# Side-chain swaps in a minibinder against bis(5'-adenosyl)-triphosphatase

The target was bis(5'-adenosyl)-triphosphatase from sordariomyceta.

Target sequence: MTTSDAPIRFGPFEVTEQVFLTTPHSFALVNLKPLIPGHVLVCPRAAHERLLDLSPDETADLLATVQLTQRLLARTYFGTGNGGAATSRDTASPSPSSGARGAGSFTVAVQDGPEAGQTVPHVHVHVIPRTRGDMVLKFYRCLL

Starting binder sequence: MKYKLYRVIIYTKDGTILKFIAKYYPDSKKWYFLRPSPKSLKLSIAFDDIEEVKKISPDIKKMIIEEIEEE

In silico complex, binder last:
Amino acid sequence: MTTSDAPIRFGPFEVTEQVFLTTPHSFALVNLKPLIPGHVLVCPRAAHERLLDLSPDETADLLATVQLTQRLLARTYFGTGNGGAATSRDTASPSPSSGARGAGSFTVAVQDGPEAGQTVPHVHVHVIPRTRGDMVLKFYRCLL
Amino acid sequence: MKYKLYRVIIYTKDGTILKFIAKYYPDSKKWYFLRPSPKSLKLSIAFDDIEEVKKISPDIKKMIIEEIEEE
Repeated sequence: MTTSDAPIRFGPFEVTEQVFLTTPHSFALVNLKPLIPGHVLVCPRAAHERLLDLSPDETADLLATVQLTQRLLARTYFGTGNGGAATSRDTASPSPSSGARGAGSFTVAVQDGPEAGQTVPHVHVHVIPRTRGDMVLKFYRCLL
Repeated sequence: MKYKLYRVIIYTKDGTILKFIAKYYPDSKKWYFLRPSPKSLKLSIAFDDIEEVKKISPDIKKMIIEEIEEE
């Protein structure tokens, strides 16, 4: 049971100083080794190893936390990105479908299990803002 | 340096807490909410006005903004 004063752990790692967002069941943290700028992780507070171990409340909270994380990242990367001049103007009049504003997309991914590449036994959702020409395309073959 | 440094803590009605170090630049009136990491790229979120924070967290219950000293 984690209290508000307790350190936050990602698997065996203490990550309190990387965490920028907590919810009743989840937290989000900056990645020590991001694939590209803005690559963050969203995790359940409880150290469930696999997605199927989450309760319905934990599952709902996790995805809501991903959505909030996307909103935070959109302001940084779609309002300040090289191809995102229109997106900085668009933040003055955001719409509910602002993710479709043409300058920004996200990879949202879970490697669920060791054969899928999970190396830390704690559910973590990768949230990666994508822009035209970013480096993530170069890593696609490495994942295959 | 042309900025002031703050600790920002945002509490929402649903129990969400956001924590950042913030830089405010008086010349441009821009805020940058930061979460540095020892070895990797920092999260840096820019706002033209502190009230724009409500766009990312519409159910804000309380926002604490406390000026701090840079070490």

All structures were computer-generated, and all binding effects were predicted from them rather than measured.

## I17L+F20L+R35Y+L41F

The mutant I17L+F20L+R35Y+L41F came out behind the starting design in the prediction. Binder R35 had hydrogen-bonded to the backbone of target T16, E17 and V19 while lying against target F20 and V30. Tyrosine lacks arginine's spread of hydrogen-bond donors, a plausible cost, but the mutant could not be placed reliably and no swap was isolated.

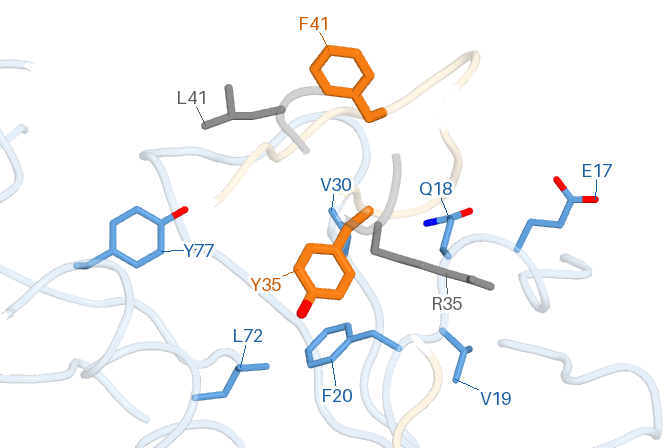
Binder R35Y and L41F with target E17, V19, F20 and V30; old side chains are gray, new ones orange and target residues blue. Throughout, dashed lines are the polar contacts of just the one model drawn; some don't hold up in repeat predictions, and the text doesn't count them.

## D14P+K19H+F47P+E52I

With D14P+K19H+F47P+E52I came a predicted loss against the start. Target R75 had rested against binder F47, in strand 4, and formed a salt bridge with binder E52, in the helix. The new contacts were uncertain, but isoleucine cannot supply that charge, and proline may have distorted the strand.

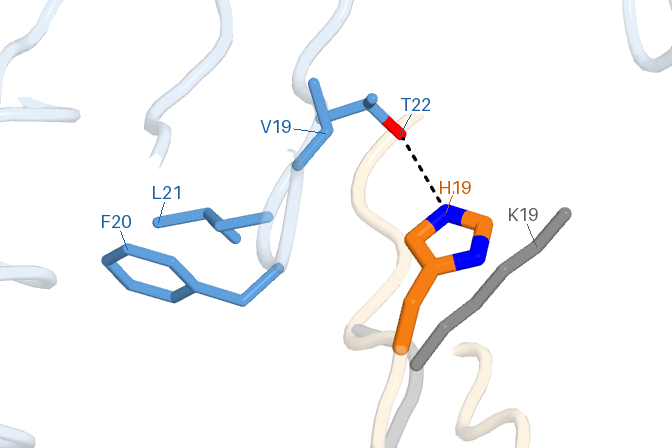
Binder K19H with target V19, F20, L21 and T22.

## I17F+L18V+L43M+I45L

In silico, I17F+L18V+L43M+I45L underperformed the start by a wide margin. Binder L18 had touched target L21 and L72, binder L43 target F20, and binder I45 target L72 and R75. No dependable arrangement emerged. Since every replacement remained hydrophobic, side-chain shape probably mattered as well as oiliness.

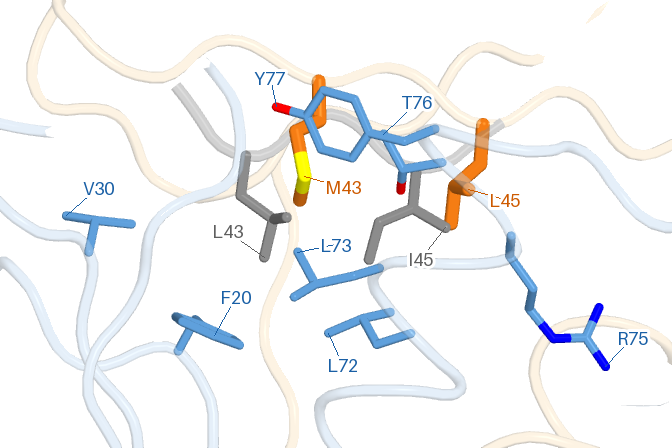
Binder L43M and I45L with target F20, V30, L72 and R75.

## I17V+L18S+L43N

A large predicted loss followed I17V+L18S+L43N. Binder L18 and L43 had covered nonpolar surface at target F20, L21 and L72. Serine and asparagine are polar and costly to bury without hydrogen-bond partners, a likely explanation, although the mutant's position remained unresolved.

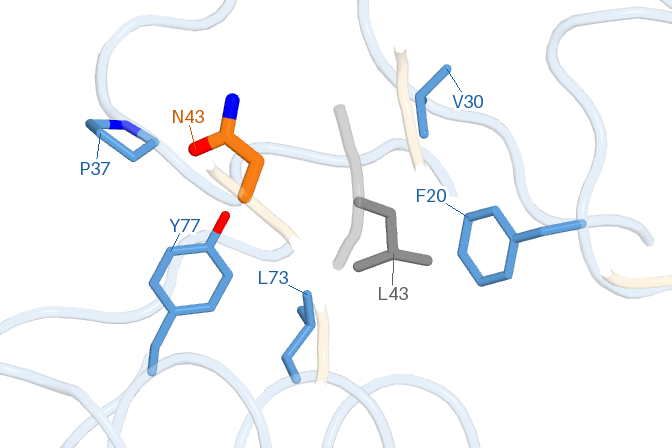
Binder L43N with target F20, V30 and L73.

## F20Y+R35M

The pair F20Y+R35M underperformed the start in silico. Binder F20, which had only grazed the target's own F20, acquired a hydroxyl, while methionine removed the donors with which binder R35 had reached the target backbone. Either could have hurt, and the modelled complex was too uncertain to separate them.

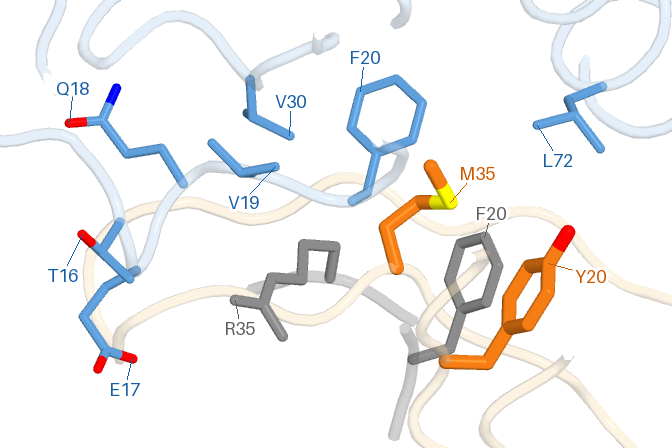
Binder R35M and F20Y with target T16, E17, V19 and F20.

## T16L+K19F+R35Y

The prediction put T16L+K19F+R35Y far behind the start. In strand 2, binder T16 had touched target T23, and binder K19 had paired backbone to backbone with target F20. Changing these side chains may have compounded the removal of arginine's donors, but there was no trustworthy structure to confirm it.

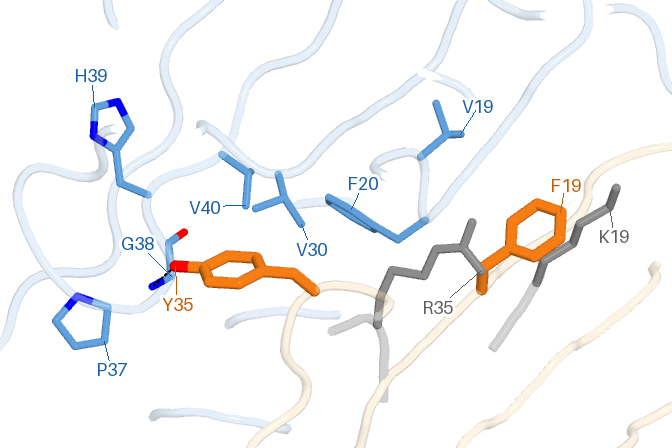
Binder R35Y and K19F with target V19, F20 and V30.

## T16Y+K39R

The mutant T16Y+K39R came out about level with the start in the prediction. Binder Y16 kept the contact with target T23 and also reached target P24 and L68. Binder R39 brushed target L32 and K33, where lysine had made no lasting contact. The wider reach brought no evident benefit, and neither swap was kept.

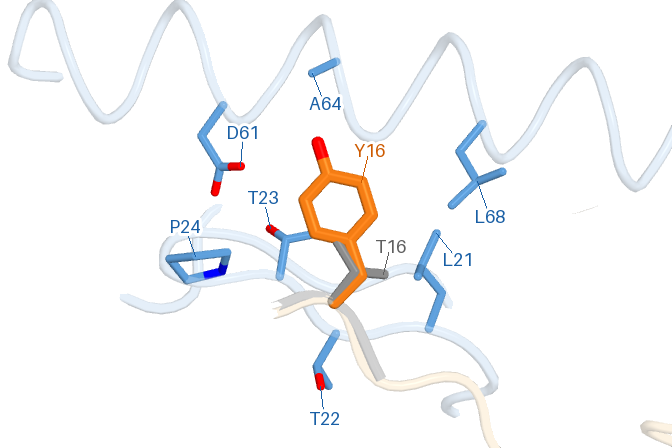
Binder T16Y with target T23, P24 and L68.

## S37R+I45D

For S37R+I45D, the predicted loss against the start was large. Binder I45 had lain against target L72 and R75. Although aspartate might attract the arginine, burying its charge beside leucine was probably unfavorable. The mutant's placement was unclear, and a bulky arginine at binder position 37, near target V30 and L32, could also have contributed.

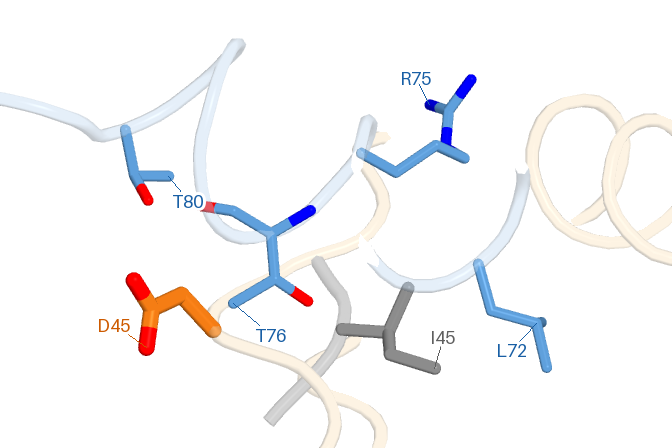
Binder I45D with target L72, R75 and T76.

## I17T+R35P+F47Y+I56G

The combination I17T+R35P+F47Y+I56G fell far behind the start in the prediction. Binder I56 had nestled against R71, L72 and R75 on a target helix. Glycine offers no side chain for that surface, and proline cannot reproduce binder R35's hydrogen bonds. Both were plausible causes, though no convincing complex emerged.

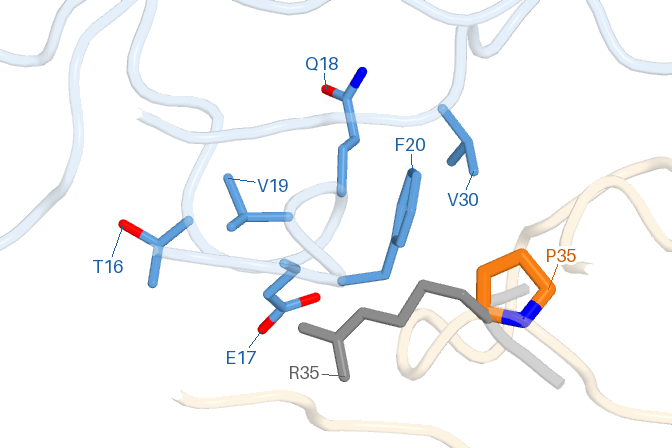
Binder R35P with target T16, E17, V19 and F20.

## G15Y+I17S+S40I

The swaps G15Y+I17S+S40I gave a predicted gain over the start. Binder S17 preserved the backbone pairing with target T22, and binder Y15, like glycine, only skimmed target T22 to P24. Binder position 40 exchanged its contact with target P34 for a faint one with L32.

Elsewhere, binder P36 and L43 gained contact with target V30, and binder K42 with target L32, while binder R35 lost its bonds to target T16 and E17. Better nonpolar coverage may have outweighed those losses. All three swaps were carried forward in the best design so far.

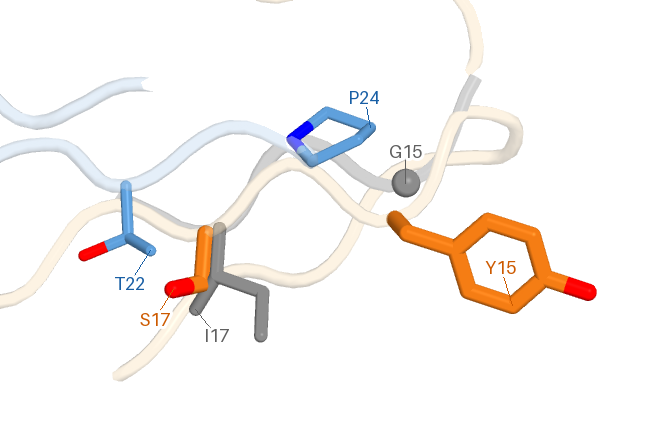
Binder I17S and G15Y with target T22 and P24.

## F20V+K42M

Against the best design so far, F20V+K42M showed a large predicted loss. Binder F20 had by then settled against target F20, and binder K42 had lain along target V30 and L32, hydrogen-bonding to the latter's backbone. Valine's shorter reach and methionine's lack of an amino group may both have mattered; the new geometry was undetermined.

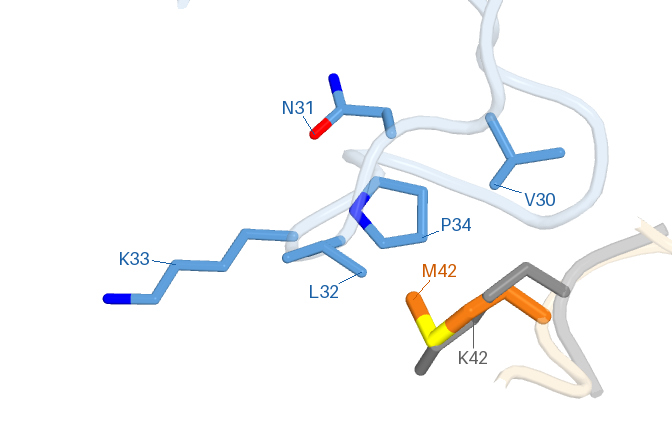
Binder K42M with target V30, N31 and L32.

## I40M+K42W

The mutant I40M+K42W heavily underperformed the best design so far in silico. Binder I40 had made only glancing contact with target L32, so the better-connected K42 seemed the likelier source. Rigid tryptophan may have fitted poorly where flexible lysine had reached the target backbone, but no reliable model showed this.

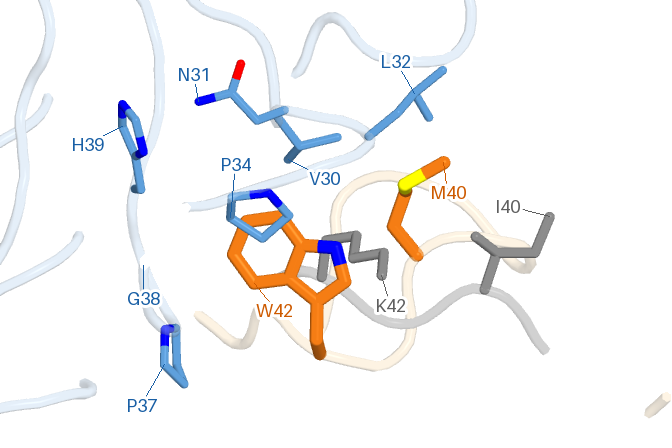
Binder K42W and I40M with target V30, L32 and P34.

## S17T+I56G

Together, S17T+I56G came out far behind in the prediction. Threonine added a methyl group where the binder paired with target T22, and glycine removed the side chain covering target L72 and R75. Glycine also tends to destabilize helices. It was the stronger suspect, although the complex was poorly defined and both mutants containing it also carried binder T17.

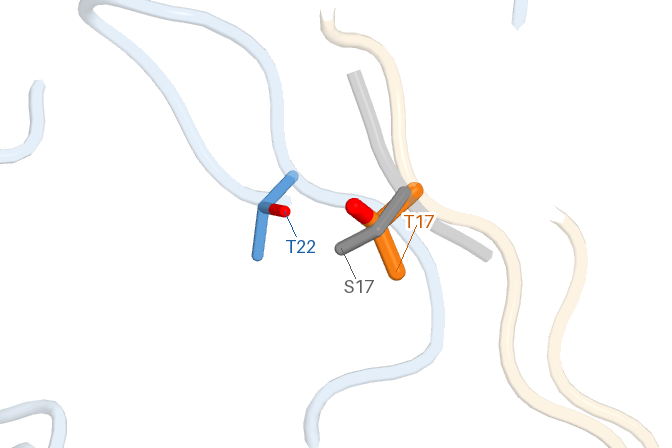
Binder S17T with target T22.

## K19R+I40S+S44I+A46N

In silico, K19R+I40S+S44I+A46N outperformed the best design so far and took its place. Binder positions 19, 44 and 46 kept their backbone hydrogen bonds to target F20, T76 and R75, respectively; such bonds can survive a change of side chain. Binder R19 lacked lysine's salt bridge to target D5, and the restored S40 lightly touched target E17, Q18 and V30.

Binder P36 gained contacts with target Q18, V19 and F20, as binder R35 withdrew from the latter two and binder K42 from target V30. A better-seated loop may explain the result, though no single swap could be credited.

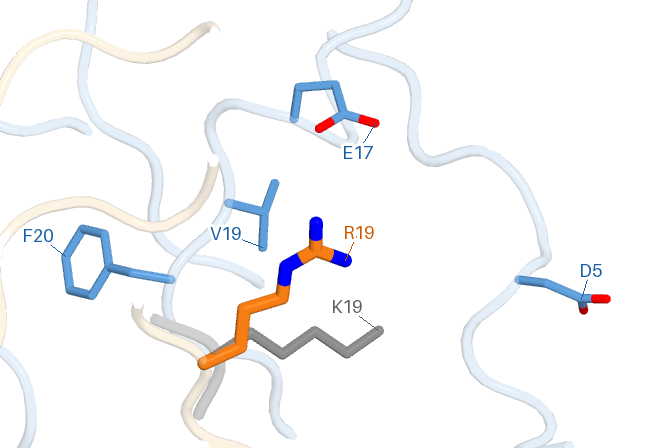
Binder K19R with target D5, E17, V19 and F20.

## F20Y+I45V

Relative to that design, F20Y+I45V brought a large predicted loss. Binder Y20 lost steady contact with target F20. Binder V45 merely brushed target T76, whereas isoleucine had covered target L72, L73 and R75. The binder shifted, and its S37 lost hydrogen bonds to target E17. Even small changes in polarity or size apparently upset this fit.

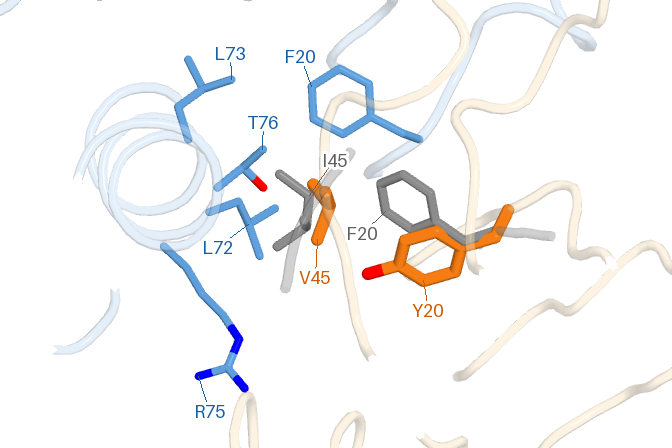
Binder I45V and F20Y with target F20, L72, L73, R75 and T76.

## D14A+Y15Q+N46E+F47V

The prediction left D14A+Y15Q+N46E+F47V far behind the best design so far. Binder A14 stayed marginal and Q15 made firmer contact with target P24, but binder positions 46 and 47 both let go of target R75. The binder moved, separating its L18 from target L72. Glutamate's complementary charge apparently could not make up for losing the aromatic ring beside that arginine.

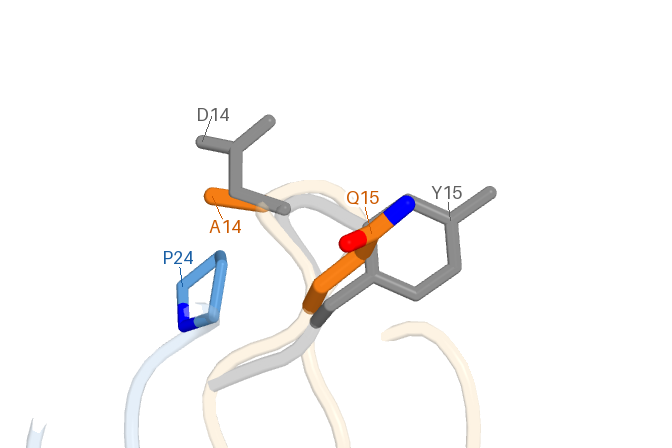
Binder Y15Q and D14A with target P24.

## Y15G+S17I+R35A

There was a predicted loss for Y15G+S17I+R35A. Binder I17 kept the backbone pairing with target T22 but lacked the additional hydrogen bond that serine had by then formed with it. Binder positions 15 and 35 made little contact before or after, yet binder P36 lost target V30, and binder S37 lost its bonds to target E17. The missing hydroxyl or an indirectly disturbed loop could have been responsible.

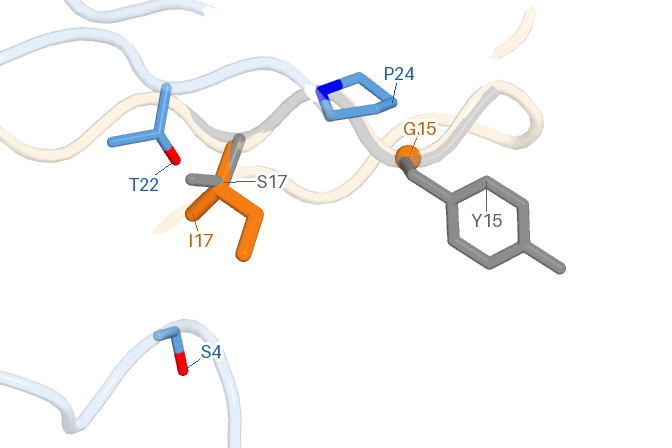
Binder S17I and Y15G with target S4, T22 and P24.

## Y15G+S57L

The pair Y15G+S57L came out ahead of the best design so far in the prediction, and both swaps were kept. Binder L57, in a loop after the helix, reached target L68, where serine had made no stable contact. Binder position 15 remained peripheral, and binder E52 lost some packing against target R75. The new contact between leucines was the likeliest benefit, although it was not tested alone.

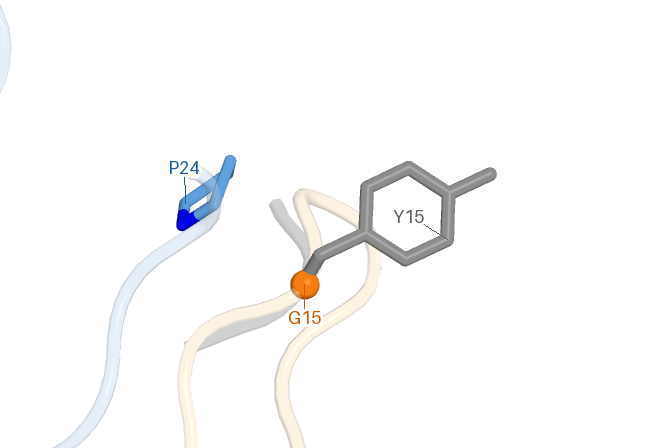
Binder Y15G with target P24.

## L18R+R19N

With L18R+R19N, the predicted loss against the best design so far was large. Binder L18 had sat among target F20, L21 and L72, beside the backbone pairing made by binder R19. The mutant could not be positioned with confidence, but a charged arginine probably suited that hydrophobic patch poorly.

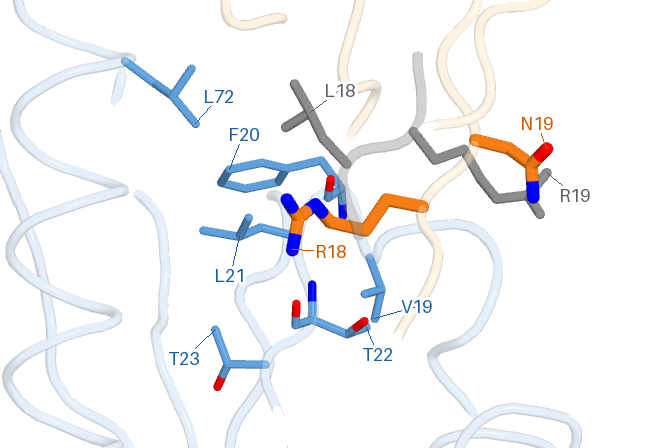
Binder L18R and R19N with target F20, L21 and L72.

## The final design and what the target wants

The best design overall came from the Y15G+S57L mutant and finished far ahead of the start in the prediction. Its net swaps were I17S+K19R+S44I+A46N+S57L, since positions 15 and 40 had reverted.

Final binder sequence: MKYKLYRVIIYTKDGTSLRFIAKYYPDSKKWYFLRPSPKSLKLIINFDDIEEVKKILPDIKKMIIEEIEEE

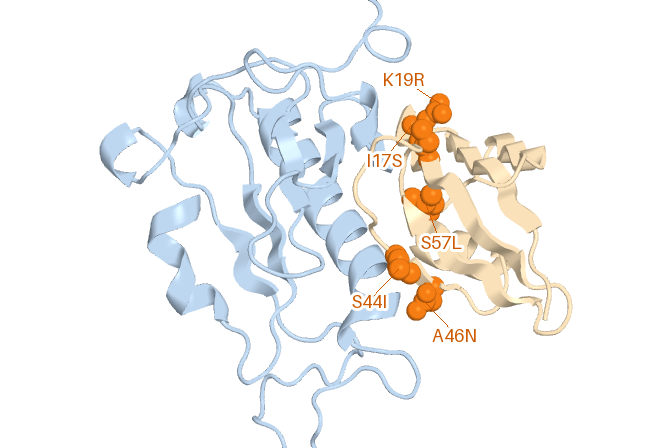
The whole final complex, with the target pale blue, the binder pale orange and side chains differing from the start as orange spheres.

The predictions favored a binder strand paired through positions 17 and 19 with the backbone of target T22 and F20, with serine at 17 adding a hydrogen bond. They also favored closely fitting hydrophobic side chains: binder L18, F20, P36 and L43 around target F20, and binder I45, I56 and L57 along the target helix bearing L68 and L72. Target R75 was met by an aromatic ring at binder 47 and an acid at 52, and target E17 by binder S37.

Judging from combined swaps, the predictions disfavored polar or charged residues at binder 18, 43 and 45, smaller side chains at 20, 45, 47 and 56, and methionine or tryptophan at 42. Preserving the shape of the central contacts appeared to matter more than adding contacts at the edge.